Client: The target is a DUF1778 domain-containing protein from Hyphomicrobiales.

Target sequence: MKQKAQDLASLKPDSDDNQDDATPDRSMTPLEAASFIESMTAELRIMARDTKLNTLSYFLEMARVEASAEIVRQARSSDDSQ

Starting binder: SEREILIEVDKDNIAYLKKMRRKVKKALREALEEGAPEGEVRYIATLLDLINRGIARHRRKLAALEA

Folding the sequences together gives this model.
């Protein structure tokens, strides 16, 4: 019936949303972007696998791996004192 | 330090995701009020689920860094 979509959509407002205006007043840094992309591609890969989009899932995993490597590079570059 | 930098990054990304979540929740509410097709509603609900999973992932990373 109609309940699947409505259950997912309308169960409750998240009061956490009303207090979340602490978003930085600037563009993402490269490190923030890499970390964000790593997280989102990880979840998108799962979606692609679960729906049998195997080629897409593979490319998403490759993107996630590259984002993960970039996080390490960016964090080391920011912390390098030698 | 690298640890302190990564902590701040995870906090900032949670904030970015929460802002995106407000917009997607609004879009979903509007789609339901307008009687949008089930496929459109499911698509928007899927975006909301992805955002919530992203927040959870960043919170797990943050907890590990602060342990």
């Amino acid at each position: 019936m109609k309940q699947k979509a409505q259950d997912l959509a309308s169960l409750k407002p998240d009061s956490d949303d009303n207090q979340d205006d602490a978003t930085p007043d600037r563009s993402m840094t490269p490190l923030e972007a890499a970390s964000f992309i790593e997280s989102m591609t990880a979840e998108l890969r799962i979606m692609a696998r679960d729906t049998k989009l195997n080629t897409l899932s593979y490319f998403l995993e490759m993107a996630r791996v590259e984002a993960s490597a970039e996080i390490v590079r960016q964090a080391r570059s920011s912390d390098d004192s030698q | 330090s690298e640890r302190e930098i990564l902590i701040e990054v995870d906090k900032d990304n949670i904030a970015y995701l929460k802002k995106m979540r407000r917009k997607v929740k609004k879009a979903l509410r509007e789609a339901l009020e307008e009687g949008a097709p089930e496929g459109e509603v499911r698509y928007i609900a899927t975006l909301l689920d992805l955002i919530n999973r992203g927040i959870a992932r960043h919170r797990r990373k943050l907890a590990a860094l602060e342990a």

Consultant: All structures and binding outcomes here are computed predictions, with nothing measured in an assay.

Client: For binding, is R59H an upgrade or a downgrade?

Consultant: A predicted downgrade. Binder R59 forms a salt bridge with target D16, which a shorter, mostly neutral histidine probably cannot replace. The variant has no reliable pose, so the starting binder remains the working design.

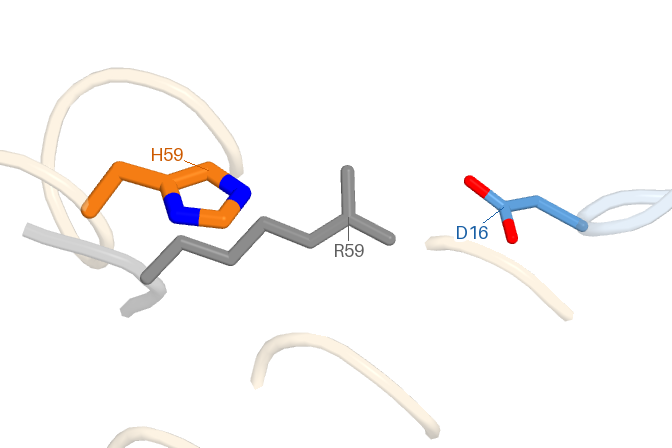
R59H near target D16, with the old side chain gray, the new one orange and the target blue. Only one of the repeated predictions is pictured each time, with dashes for its possible hydrogen bonds; some don't hold up in repeat predictions, and the text doesn't count them.

Client: With N13Y and R22N, does the binder become less sticky?

Consultant: Yes, less sticky in the predictions. Binder N13 hydrogen-bonds to the backbone of target E32 and touches F36, while binder R22 rests against target D17. Tyrosine may be too bulky, but the variant's placement is uncertain and either edit could be responsible.

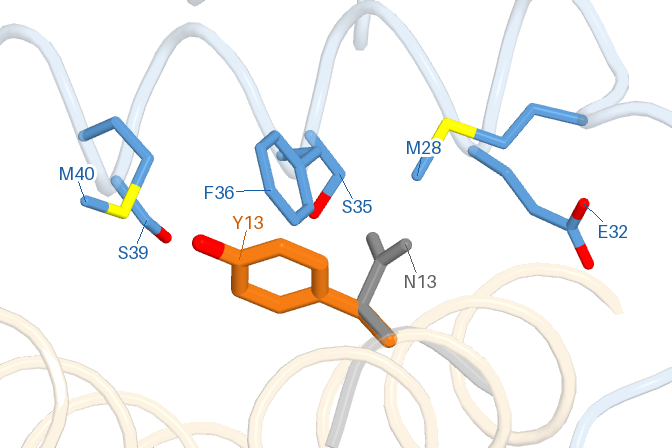
N13Y overlaid on the earlier pose, near target E32, S35 and F36.

Client: Does H58K strengthen or weaken the complex?

Consultant: It is predicted to weaken it. Binder H58 lies against target S35 and S39, hydrogen-bonding to the latter. A flexible lysine may not reproduce that compact fit, though no dependable pose shows this.

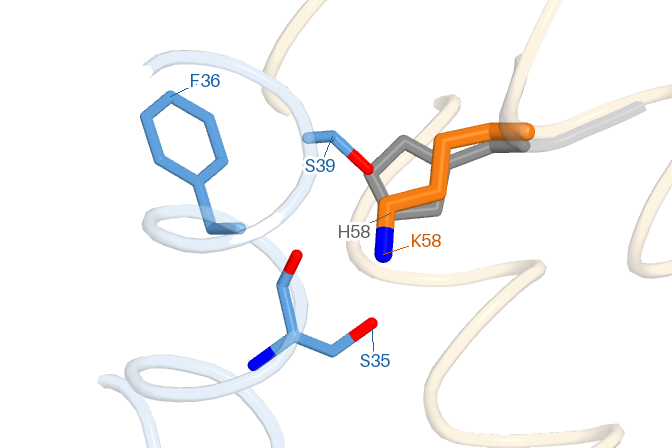
H58K overlaid on the earlier pose, near target S35 and S39.

Client: Would Y16G with R22K tighten or loosen the grip?

Consultant: Loosen it, as modelled, with no trustworthy pose. Binder Y16 covers target T23, P24 and M28 and hydrogen-bonds to the R26 backbone. Glycine removes that side chain and tends to destabilize helices. R22K keeps its charge and looks milder, but its share is unknown.

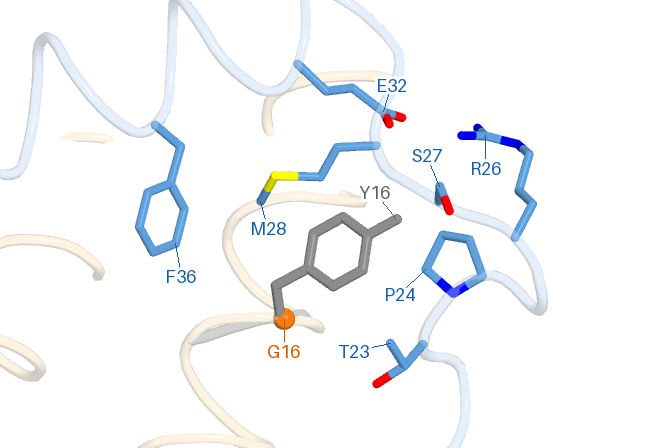
Y16G overlaid on the earlier pose, near target T23, P24, R26 and M28.

Client: Is L6P expected to increase affinity?

Consultant: No, a decrease is expected. Binder L6 makes hydrophobic contact with target L31 and A75. Proline probably disrupts both that packing and the binder's first helix, although the variant cannot be placed with confidence.

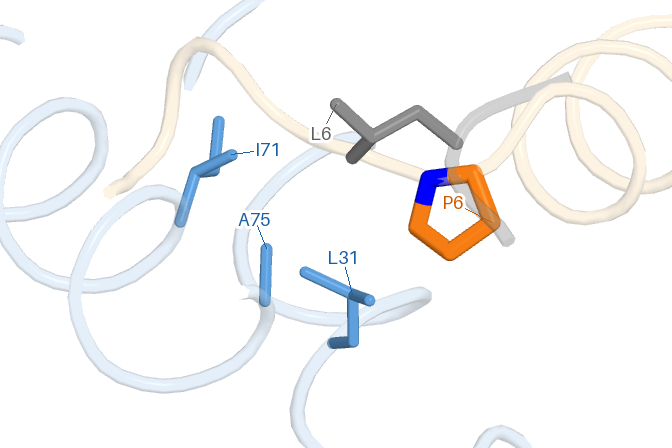
L6P overlaid on the earlier pose, near target L31 and A75.

Client: Is R57W an upgrade or a downgrade?

Consultant: A computed downgrade. Binder R57 pairs with target E38 and touches S39 and A42, despite lying near the target's positive R64. Losing the salt bridge is a plausible cause, but the tryptophan's position is unresolved.

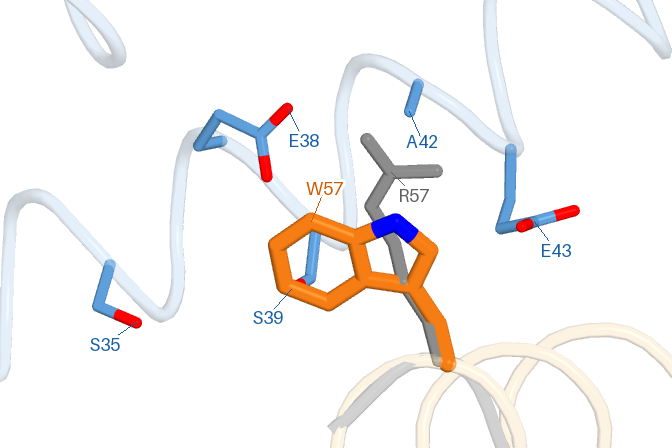
R57W overlaid on the earlier pose, near target E38, S39 and A42.

Client: Does V9I make the binder less sticky?

Consultant: Yes, according to the predictions. Binder V9 sits against target L31 and E32. There may be no room for another carbon, though without a reliable pose that is a guess.

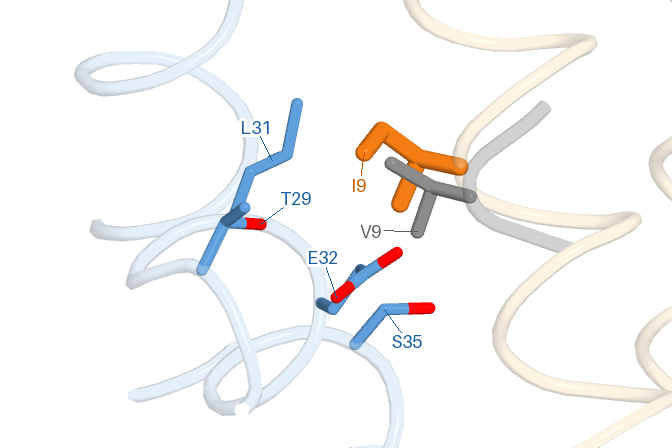
V9I beside target L31 and E32.

Client: Does L50I strengthen or weaken the complex?

Consultant: It weakens the modelled complex and leaves the pose uncertain. Binder L50 contacts target E43, L44 and M47. Isoleucine is similarly hydrophobic but branches closer to the backbone, so shape may matter.

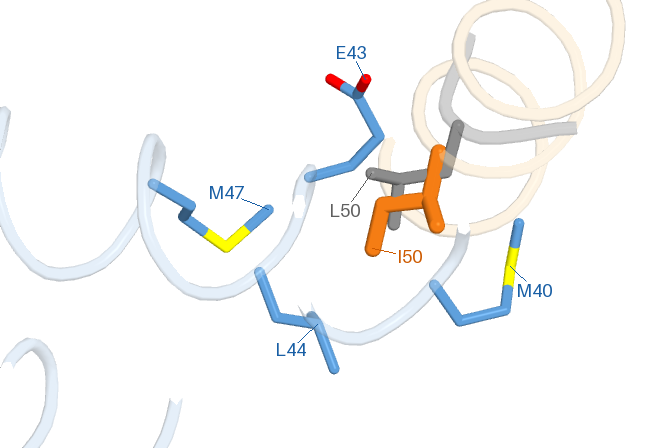
L50I beside target E43, L44 and M47.

Client: Would E2I with D12N tighten or loosen the grip?

Consultant: Tighten it greatly, by prediction. Binder E2 lies near target D79, and binder D12 near target E32, each pairing two negative charges. I2 still touches D79, without the backbone hydrogen bond. N12 gives up a salt bridge with target R26, keeps its contact with P24 and hydrogen-bonds to E32, as binder Y16 now does too. Relieving repulsion probably helps, though neither edit can be credited alone. Both enter the working design.

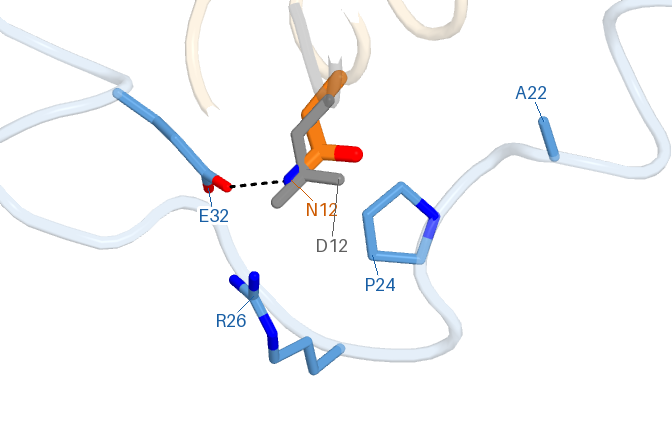
D12N among target P24, R26 and E32.

Client: Are A15E and L17M together expected to increase affinity?

Consultant: No, a decrease is expected. Binder A15 rests on target T23, whereas E15 only grazes Q19. M17 keeps leucine's contact with target F36. Binder N12 and Y16 both lose target P24, suggesting a poorer fit along that loop, from either edit or both.

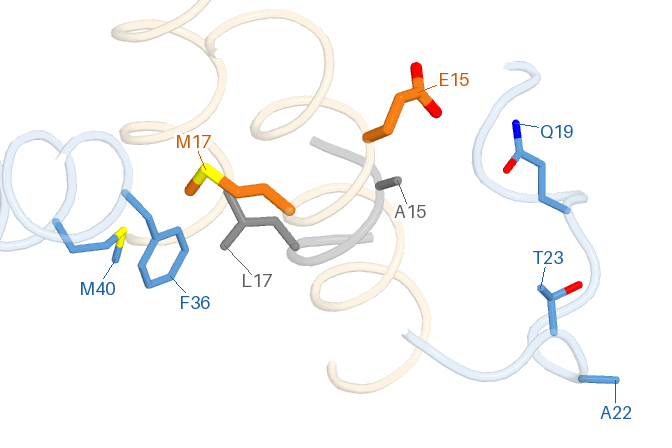
L17M and A15E near target Q19, T23 and F36.

Client: Is K61T an upgrade or a downgrade?

Consultant: A predicted downgrade. Binder K61 forms a salt bridge with target E38 and a hydrogen bond with S39. Threonine makes no lasting contact, presumably lacking the reach and charge.

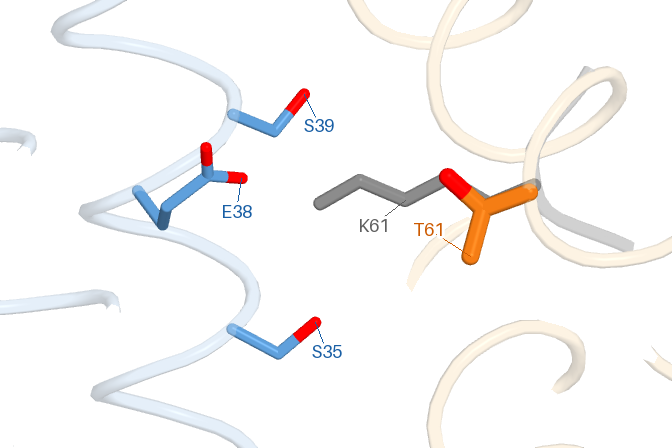
K61T near target E38 and S39.

Client: With L50V, does the binder become less sticky?

Consultant: Yes, as modelled. Binder L50 now touches target M40, E43 and L44, and valine retains only L44. As with isoleucine, a side chain that branches early seems to fit less well.

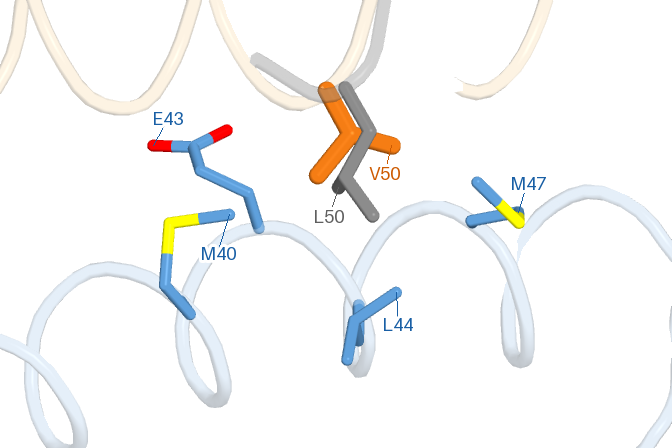
L50V beside target M40, E43 and L44.

Client: Does G54V strengthen or weaken the complex?

Consultant: It is predicted to strengthen it. Binder G54 scarcely reaches target M40 and E43, while valine nestles against both and S39. It probably fills an empty space with nonpolar surface. V54 joins the working design.

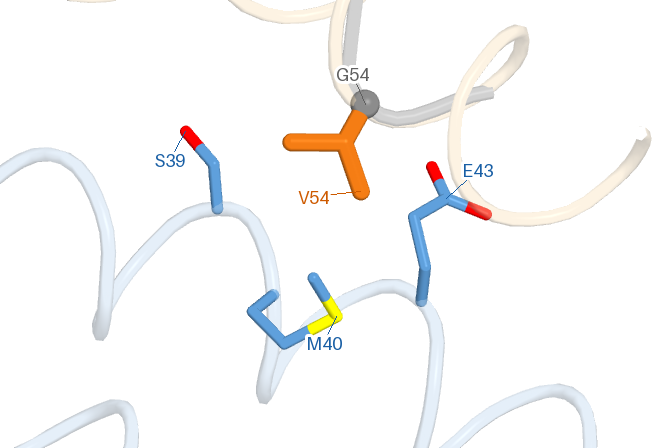
G54V against target S39, M40 and E43.

Client: Would I2E with D10L tighten or loosen the grip?

Consultant: Loosen it, in the predictions. Binder E2 gains a salt bridge with target R76 but puts negative charge beside D79 again. Binder position 10 only brushes target S35 either way. Binder R57 also loses a salt bridge with target E43, and binder K61 its hydrogen bond to target S39. Renewed repulsion is plausible, but not isolated.

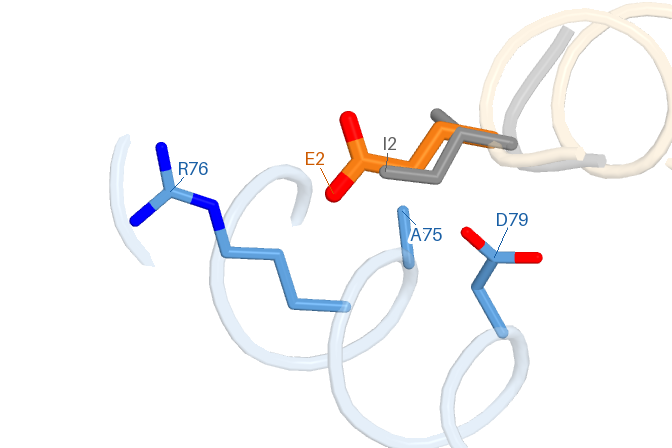
I2E near target A75, R76 and D79.

Client: Are A15S and L50K together expected to increase affinity?

Consultant: No, a large decrease is expected, with no dependable pose. Binder A15 touches target T23, and binder L50 touches target M40 and L44. Placing lysine's charge against that hydrophobic patch seems the likelier problem, though serine may contribute.

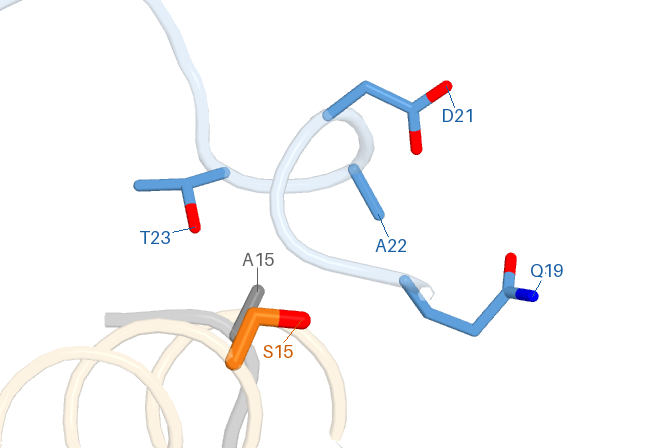
A15S near target A22 and T23.

Client: Is R53Q an upgrade or a downgrade?

Consultant: A computed downgrade. Both side chains lie against target E43, so direct contact explains little. Binder R57 trades its salt bridge with E43 for one with target E38, near the positive R64, while binder R60 takes up E43. Losing positive charge beside this acidic surface may be the cost.

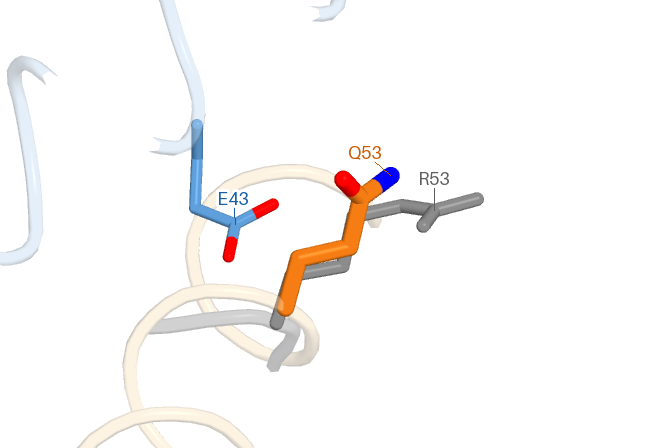
R53Q beside target E43.

Client: Does Y16W make the binder less sticky?

Consultant: No, it is predicted to become stickier. In the working design, binder Y16 leans on target F36. Tryptophan instead spreads across target T23, P24, M28 and E32, and its larger ring probably covers this loop and the adjoining helix better. W16 is carried forward.

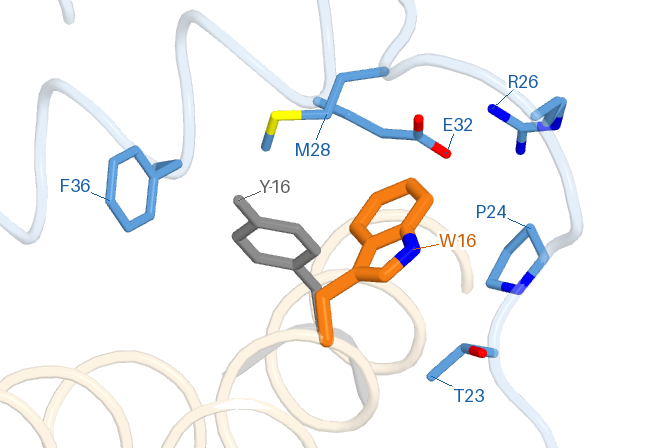
Y16W among target T23, P24, M28, E32 and F36.

Client: Do W16E and H58V together strengthen or weaken the complex?

Consultant: They weaken it greatly, as modelled. Binder E16 holds none of tryptophan's contacts and brings negative charge toward an acidic region. Binder V58 only skims target S39, losing histidine's hydrogen bond and its contact with S35. Both losses could matter.

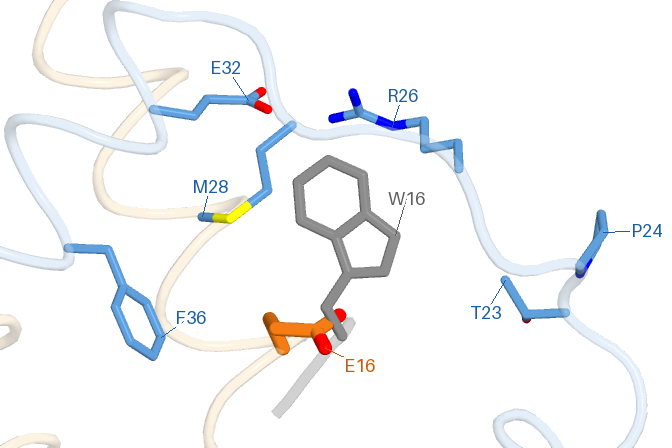
W16E near target T23, P24, M28 and E32.

Client: On the current working design, would R57W tighten or loosen the grip?

Consultant: Loosen it, by prediction. Tryptophan keeps binder R57's contacts with target S39 and A42 and adds E38, but forfeits the salt bridge with E43. Binder R22 also loses its pairing with target D20. As before, charge appears more useful here than bulk.

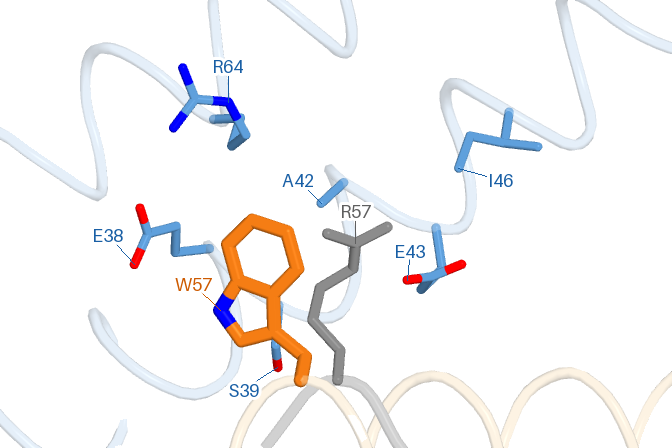
R57W near target E38, S39, A42 and E43.

Client: Which design is best overall?

Consultant: The one carrying E2I, D12N, G54V and Y16W. Its interface is modelled with confidence, and it is predicted to bind far better than the starting binder.

Final sequence: SIREILIEVDKNNIAWLKKMRRKVKKALREALEEGAPEGEVRYIATLLDLINRVIARHRRKLAALEA

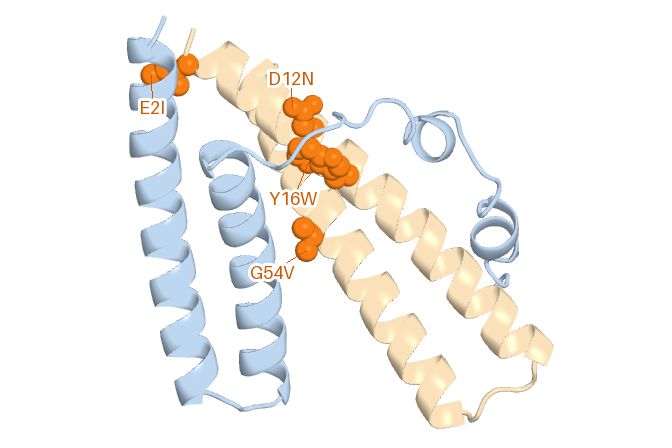
The final complex, with the target pale blue, the binder pale orange and the changed side chains as orange spheres.

Client: What does this target want from a binder?

Consultant: On the binder's first helix, the predictions favor a large aromatic at 16 over the target's T23 to M28 loop, with L6 and V9 against target L31. They also favor uncharged I2 and N12 beside target D79 and E32, although that evidence comes from paired edits. Binder N13 supplies a hydrogen bond to the target backbone.

On the second helix, they favor leucine at 50 and valine at 54 against target M40, and histidine at 58 for target S39. Long, positive side chains at binder 53, 57, 59 and 61 suit target E43, D16 and E38, while binder K18, R21, R22 and K25 pair with target D16, D17 and D20.

The predictions argue against placing acids beside the target's acids, removing those positive charges on the second helix, putting proline at 6 or stripping the ring from 16. Even conservative hydrophobic swaps at binder 9 and 50 are disfavored.